Nanobody designs against a GntR-type domain from Agrobacterium vitis

The target was the GntR-type helix-turn-helix domain of an uncharacterized Agrobacterium vitis transcriptional regulator, encoded in the TAR-I ttuE-ttuC' intergenic region.

Target sequence: AGRVSAAYHAIRNAIRTNVFPPGYQAAEIEIARQLGMSRTPVHEAMARLQEDGLVRILPKKGIIICAL

Starting binder, a 125-residue nanobody (VHH): EVQLVESGGGLVQPGGSLRLSCAASRFPFKNYNMYWVRQAPGKGLEWVSEITAILDSTKYPDSVKGRFTISRDNAKNTLYLQMNSLRPEDTAVYYCAATYVLKPVSSGGLDFDYRGQGTLVTVSS

Computed backbone of the complex, before any changes:
Amino acid sequence: AGRVSAAYHAIRNAIRTNVFPPGYQAAEIEIARQLGMSRTPVHEAMARLQEDGLVRILPKKGIIICAL
Amino acid sequence: EVQLVESGGGLVQPGGSLRLSCAASRFPFKNYNMYWVRQAPGKGLEWVSEITAILDSTKYPDSVKGRFTISRDNAKNTLYLQMNSLRPEDTAVYYCAATYVLKPVSSGGLDFDYRGQGTLVTVSS
């Protein structure tokens, strides 16, 4: 499992456990900082998270956490 | 209203150890990054440690790295700072502080949503 998979599962779990609350808007760079990762694997994980309906990607603004 | 209450400060000799606690109440503790900051006499606030809400990821400045350990217990709404190998320059009022998860940290890293009243640590012979 690579860094993209690790980012995906950490963010998914944070959303599922309400550590990342629904409706909140966040920058990818801040998410990467809090995960202790570079921005690239976090960016790549966001596509999968959006496909799952867990986030919505906001061009040039970051992401918004979706309600489960 | 939100409360952050620090305890565990006191007088200790150089080379000694102290463990600070911060009891938090009336906010969703698990949703906050937690911090220790300190203010030495006549100086501004200095960031001392961070523990994030996700993964409990920790960070320290070089001045305390290897000597201080931050930890949190979300079940008890409590933040801790274990301070070992204390030096006279560690003398300060130590504050517990909190910033909502995913909130960007401004330049300097001292713009907190909440900060406690502080506990005095004096390191002296």
């Amino acid at each position: 499992a690579g860094r993209v998979s690790a980012a995906y599962h950490a963010i998914r779990n944070a959303i599922r456990t309400n550590v990342f609350p629904p409706g909140y808007q966040a920058a990818e760079i801040e998410i990467a900082r809090q995960l202790g990762m570079s921005r690239t694997p976090v960016h790549e994980a966001m596509a999968r998270l959006q496909e799952d309906g867990l986030v919505r990607i906001l061009p040039k603004k970051g992401i918004i956490i979706c309600a489960l | 209203e939100v409360q952050l209450v620090e305890s565990g400060g006191g007088l200790v000799q150089p080379g000694g150890s102290l463990r600070l606690s911060c009891a938090a109440s009336r906010f969703p503790f698990k949703n906050y990054n937690m911090y220790w900051v300190r203010q030495a006499p006549g100086k501004g606030l200095e960031w001392v440690s961070e523990i994030t809400a996700i993964l409990d990821s920790t960070k320290y400045p070089d001045s305390v790295k290897g000597r201080f350990t931050i930890s949190r217990d979300n079940a008890k709404n409590t933040l801790y700072l274990q301070m070992n190998s204390l030096r006279p320059e560690d003398t300060a009022v130590y504050y517990c502080a909190a910033t909502y998860v995913l909130k960007p940290v401004s330049s300097g890293g001292l713009d907190f949503d909440y900060r406690g009243q502080g506990t005095l640590v004096t390191v002296s012979s």

Residues were numbered sequentially along each chain, not by an antibody scheme. The site on the target comprised Ala6, Ala10, Glu30, Arg33, Gln34 and Leu35 in helices, Tyr24 in a strand, and Val19, Phe20, Pro21, Gly36 and Met37 in loops. All structures and binding outcomes described here were computed, and none was measured.

In the starting complex, CDR1 residues Lys30 and Asn31 hydrogen-bonded to the target backbone between Thr17 and Val19. In CDR2, Glu50 formed a salt bridge with target Arg33, which also lay near the like charge of binder Lys59, while Thr52, Ile54 and Leu55 together covered target Ala10, Phe20, Gln34 and Leu35. CDR3 residues Tyr100, Val101 and Leu102 lay across target Phe20, Pro21, Tyr24 and Ala26.

Design 1. N31F + K103Y, in CDR1 and CDR3, gave a poorer predicted binder than the starting design. Asn31 had hydrogen-bonded to the backbone of target Asn18 and Val19, whereas Lys103 had only grazed target Tyr24, Glu30 and Gln34. A phenylalanine side chain cannot make those bonds, but the new complex could not be modelled reliably, so the cause remained uncertain.

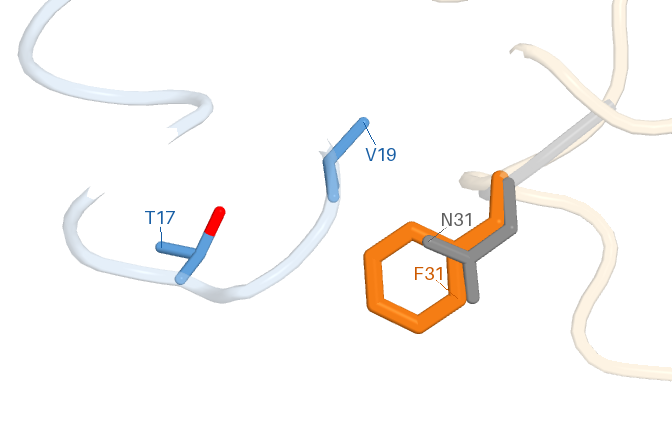
N31F beside target Thr17 and Val19, with the old binder laid onto the new pose, the old side chain in gray, the new one in orange and target residues in blue. In every panel, a dashed line is a polar contact in that particular model; the text goes by what most predictions agree on, which may be fewer bonds.

Design 2. N33T + V101F + L102Q was expected to reduce affinity, and the starting design was retained. CDR1 Asn33 had made only marginal contact, but in CDR3, Val101 had rested on target Phe20, and Leu102 on target Phe20, Tyr24 and Ala26. Polar glutamine may have suited this hydrophobic patch less well, although no dependable pose emerged and the edits could not be separated.

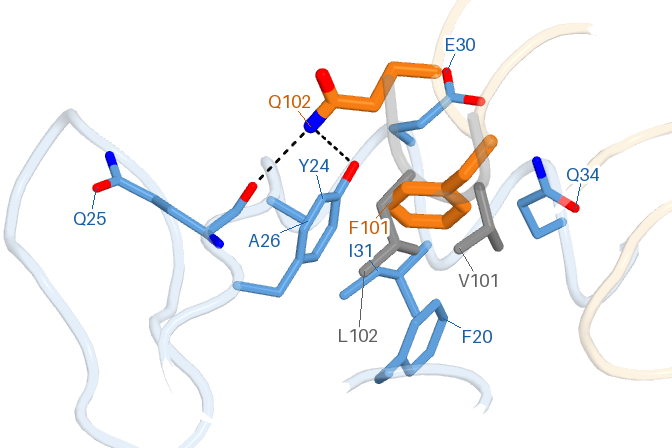
V101F + L102Q with target residues including Phe20, Tyr24 and Ala26.

Design 3. K30R + S57R + G108S left predicted affinity about the same and was not carried forward. Arg30 lost the bond from Lys30 to target Thr17, while Arg57 in CDR2 reached target Leu35 and Gly36, where serine had only brushed Gln34. CDR3 position 108 made no lasting contact in either form. Elsewhere, binder Asn33 gained a hydrogen bond to target Gln34, but binder Thr52, Ile54 and Leu55 each lost some packing, so gains and losses may have cancelled.

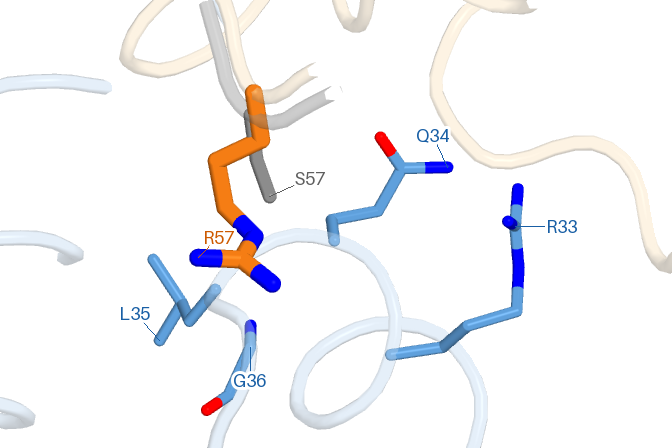
S57R near target Arg33, Gln34, Leu35 and Gly36.

Design 4. L55M + S57V + V105T produced a better predicted binder, which became the best design so far. Met55 preserved the contact with target Leu35, and Val57 settled against target Leu35 and Gly36. In CDR3, Thr105 skimmed target Glu30 and Arg33 as valine had, while Leu102 gained contact with target Ile31 and a backbone hydrogen bond to target Gln34. Broader nonpolar coverage by CDR2 plausibly helped, although no edit was isolated.

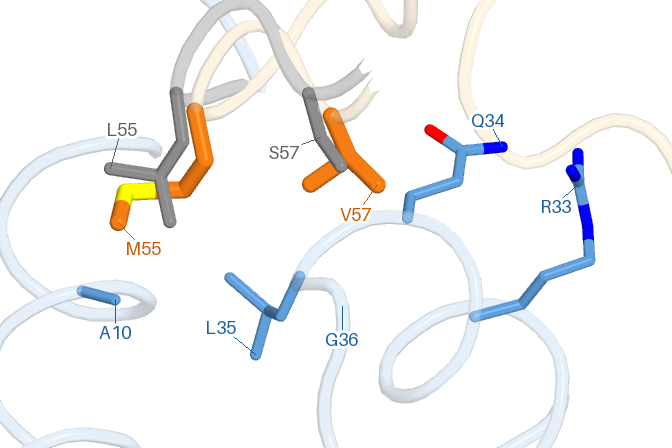
S57V + L55M with target Ala10 and Arg33 through Gly36.

Design 5. With K30R + T52L, the nanobody was a poorer predicted binder than design 4. Thr52 had packed against target Gln34 and hydrogen-bonded to its backbone, whereas leucine, lacking a hydroxyl, sat only loosely nearby. The binder shifted, losing the CDR1 bonds to target Thr17, Asn18 and Val19 and the salt bridge to target Arg33. Binder Met55 gained contact with target Ala10 and Met37, apparently too little to compensate here.

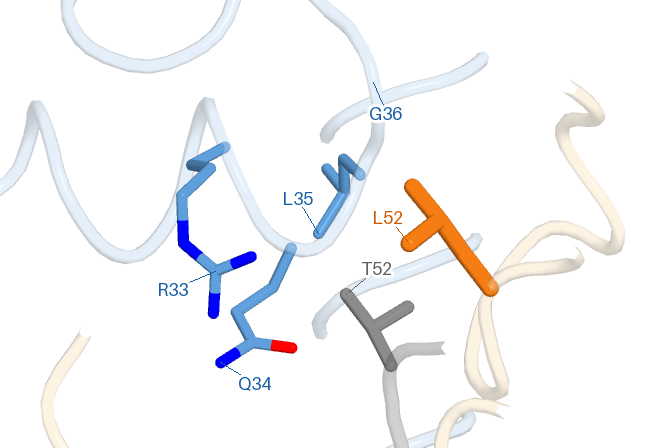
T52L near target Arg33, Gln34, Leu35 and Gly36.

Design 6. K30R + T52L + T99I was expected to leave affinity essentially unchanged, so design 4 remained the best design so far. The pose shifted, the same polar contacts were lost, and Met55 again reached target Ala10 and Met37. The backbone of binder Val101 also bonded to target Gln34. Comparison with design 5 suggested that T99I offset the other edits, presumably indirectly, since neither residue at this CDR3 position steadily touched the target.

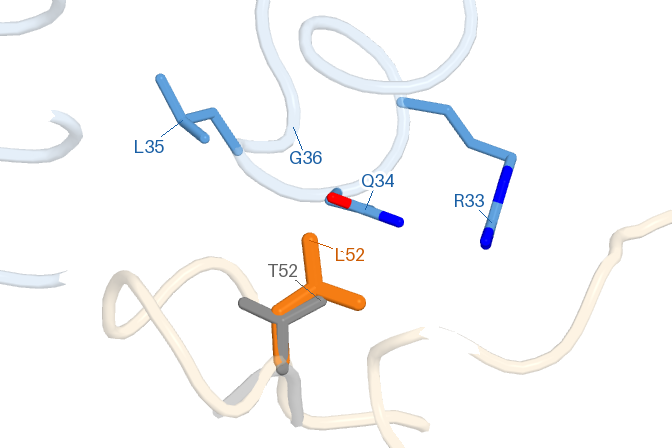
T52L by target Arg33 through Gly36, with the old binder laid onto the new pose.

Design 7. K30R + T52L + D56G yielded a slightly better predicted binder than design 4, and all three edits were carried forward. As in design 6, the CDR1 bonds, the Thr52 bond and the salt bridge gave way to wider Met55 packing and a bond from the Val101 backbone to target Gln34. Neither Asp56 nor Gly56 held a target contact, yet only this edit distinguished the design from design 5. Glycine may have let CDR2 turn more easily, or removing the charge may have helped.

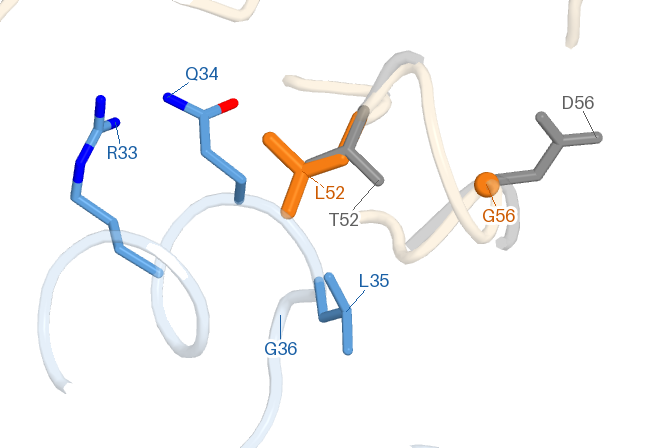
T52L + D56G by target Arg33 through Gly36, with the old binder superposed on the new pose.

Design 8. The CDR3 edits V101L + L102W + T105Y were expected to reduce affinity relative to design 7. Leu102 had covered target Phe20, Pro21 and Tyr24, but tryptophan lay against target Glu30 and Arg33 instead. Leu101 met target Tyr24 rather than Gln34, and Tyr105 lost the hydrogen bond and packing that Thr105 had by then made with target Arg33. The larger side chains appeared to rearrange the loop unfavorably.

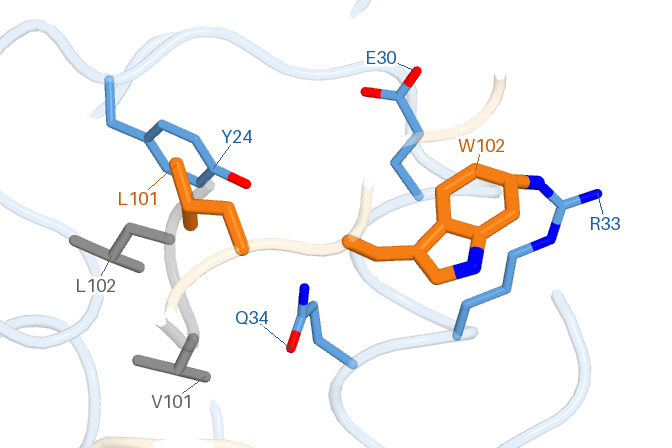
L102W + V101L with target Tyr24, Glu30, Arg33 and Gln34, the old binder overlaid on the new pose.

Design 9. N31I + I54L + M55V made a far poorer predicted binder than design 7. Ile54 had contacted target Val19, Phe20, Gln34 and Leu35, of which leucine kept Phe20 and Gln34. The short Val55 retained target Leu35 but no longer reached Ala10 or Met37. Ile31 packed more closely on target Val19 and the salt bridge returned, but these gains seemingly could not offset the thinner CDR2 packing.

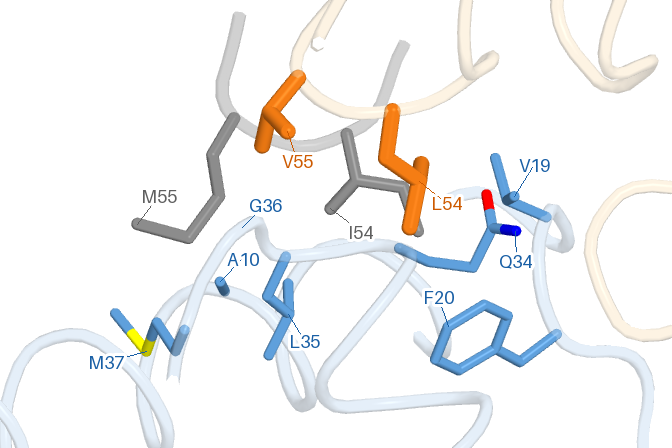
I54L + M55V with target residues including Ala10, Val19, Phe20, Leu35 and Met37.

Design 10. For L52Y + K103W, a large reduction in affinity was expected, and design 7 stood. Tyr52 pressed on target Leu35 and Gly36, where leucine had sat lightly, and Trp103 lost the faint contacts of lysine. Binder Val57 left target Gly36, and binder Asn33 and Val101 lost their hydrogen bonds to target Gln34, although the Leu102 backbone gained one. The added aromatic bulk may have displaced these neighbors.

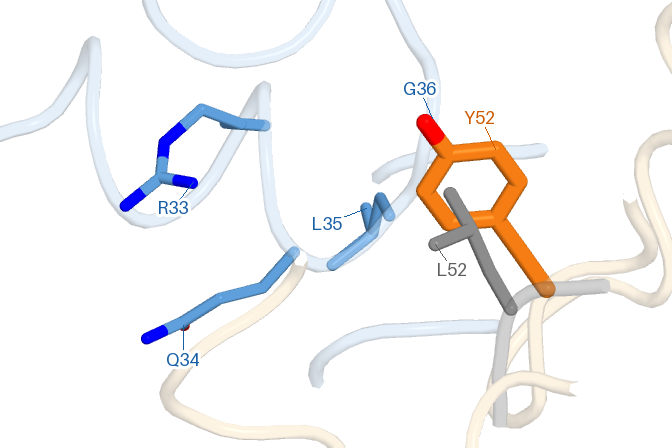
L52Y near target Arg33, Gln34, Leu35 and Gly36.

Design 11. L52T + M55L + T105P was expected to reduce affinity greatly compared with design 7. Thr52 recovered its bond to the target Gln34 backbone, and the binder's Asn31 bonds and Glu50 salt bridge returned. However, Leu55 fell short of target Met37, binder Val101 released target Gln34, and Pro105, which cannot donate a hydrogen bond and has no hydroxyl, lost the interaction with target Arg33.

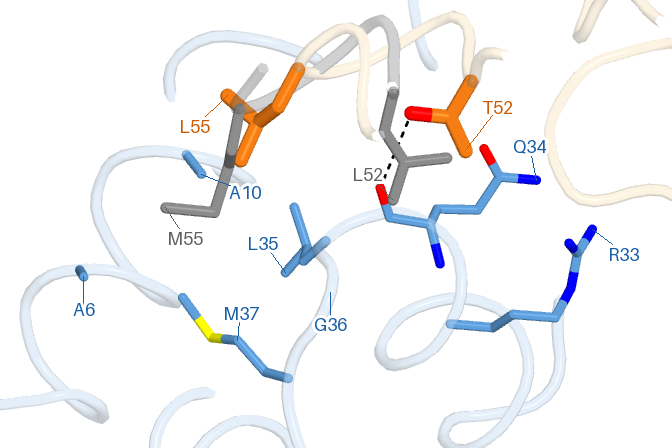
M55L + L52T with target Ala6, Ala10 and Arg33 through Met37.

Design 12. L52T + M55L gave a poorer predicted binder than design 7. The same polar contacts returned, but Leu55 retained only target Leu35, binder Val101 again left target Gln34, and binder Leu102 left target Pro21. The restored bonds thus seemed worth less than the contacts they replaced. The decline was smaller than in design 11, suggesting that Pro105 had carried a cost of its own there.

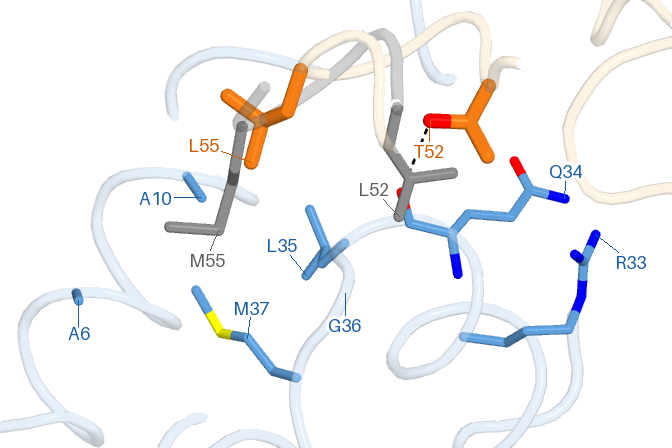
M55L + L52T near target residues including Ala10, Gln34, Leu35 and Met37.

Design 13. Introducing N31L + N33L + V101A into design 7 was expected to reduce affinity. Leu33 could not reproduce the hydrogen bond from Asn33 to target Gln34, and Ala101 lost the packing and backbone bond of valine to the same residue. The binder moved, with Leu31 grazing target Asn13 instead of Val19, and Ile54 leaving target Val19 and Phe20 while gaining Ala6. The contacts around target Gln34 may therefore have helped to hold the pose.

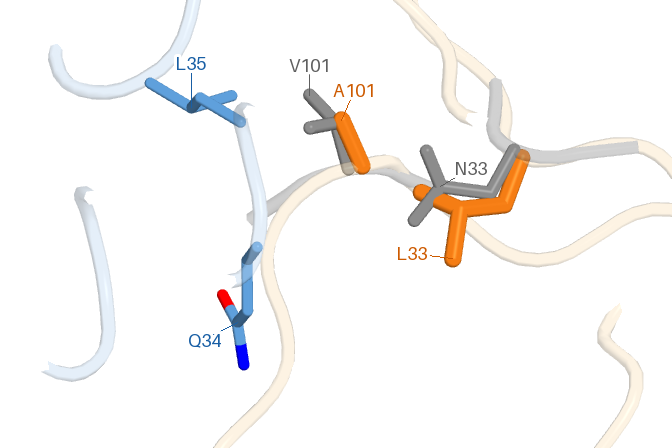
V101A + N33L by target Gln34 and Leu35, with the old binder laid onto the new pose.

Design 14. V101Y + L102M + K103L resulted in a far poorer predicted binder, leaving design 7 as the best design so far. Val101 had engaged target Gln34, Leu102 had covered target Phe20, Pro21 and Tyr24, and Lys103 had been peripheral. The edited binder could not be placed with confidence, so its contacts offered no explanation.

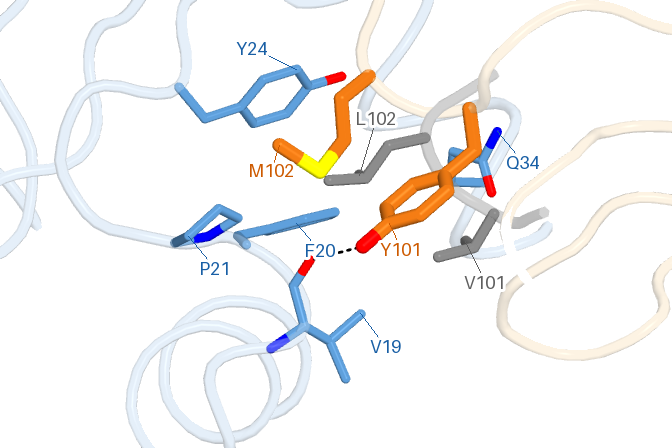
L102M + V101Y with target Val19, Phe20, Pro21, Tyr24 and Gln34.

Design 15. Y100S + S106T, both in CDR3, was expected to enhance affinity greatly over design 7, and this became the best design so far. Neither position had a persistent target contact immediately before or after the change. Binder Thr105 gained packing and a backbone hydrogen bond with target Glu30, and binder Asn31 closed onto target Val19, while Val101 lost its packing on target Gln34. The edits may have reshaped CDR3, but the contacts did not show which mattered or fully explain the size of the gain.

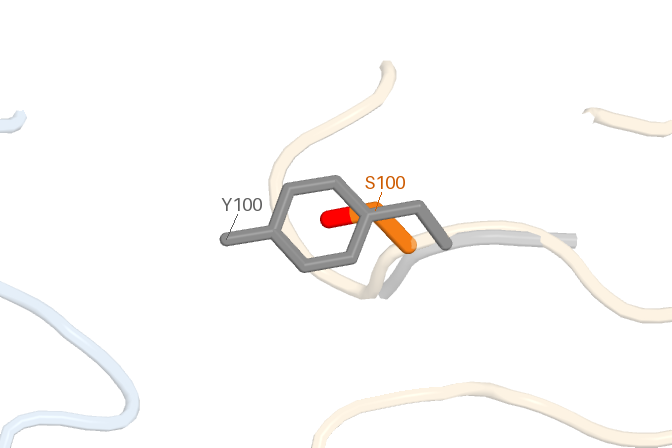
Y100S, with no target residue close enough to be drawn.

Design 16. L52W + V57L + P104K gave a far poorer predicted binder than design 15 and was not kept. Trp52 leaned on target Arg33 and Gln34, which leucine had only brushed, Leu57 loosened the contact with target Gly36, and Lys104 grazed target Gln25 where proline had grazed Glu30. Binder Asn33, Ile54 and Met55 lost their respective contacts with target Gln34, Leu35 and Met37. As in design 10, a large ring at position 52 may have disturbed its neighbors, although losing proline could also have loosened CDR3.

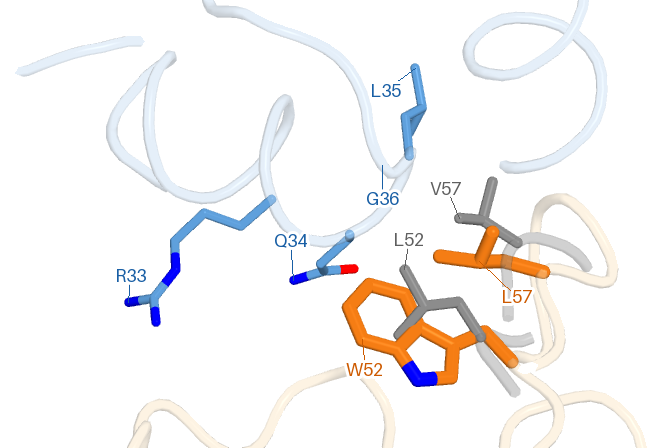
L52W + V57L near target Arg33, Gln34, Leu35 and Gly36.

Design 15 was the best overall, a far better predicted binder than the start, with a confidently modelled interface. It carried K30R + T52L + L55M + D56G + S57V + Y100S + V105T + S106T.

Final sequence: EVQLVESGGGLVQPGGSLRLSCAASRFPFRNYNMYWVRQAPGKGLEWVSEILAIMGVTKYPDSVKGRFTISRDNAKNTLYLQMNSLRPEDTAVYYCAATSVLKPTTSGGLDFDYRGQGTLVTVSS

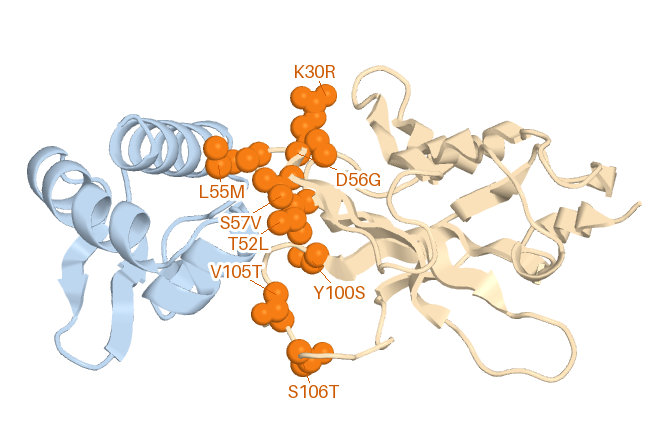
The whole final complex, with the target in pale blue, the binder in pale orange and side chains that differ from the start as orange spheres.

The predictions favored aliphatic side chains over the target's hydrophobic surface: binder Ile54 on target Phe20 and Leu35, the long, flexible Met55 across target Ala10, Leu35 and Met37, compact Val57 on target Gly36, and Leu102 on target Pro21 and Tyr24. The favored polar contacts ran from binder Asn33 and the Val101 backbone to target Gln34, and from the small, hydroxyl-bearing Thr105 to target Glu30. Binder Asn31 rested on target Val19. Away from direct contact, the predictions preferred Gly56 alongside Leu52, and Ser100 together with Thr106.

The predictions disfavored designs with aromatic residues at binder positions 52 or 103, shorter side chains in place of Met55, proline at 105, or replacements for Val101 and Leu102, although most of this evidence came from combined edits. The original salt bridge and the CDR1 bonds to the target backbone were dispensable in the models, and regaining them at the expense of hydrophobic packing was expected to reduce affinity.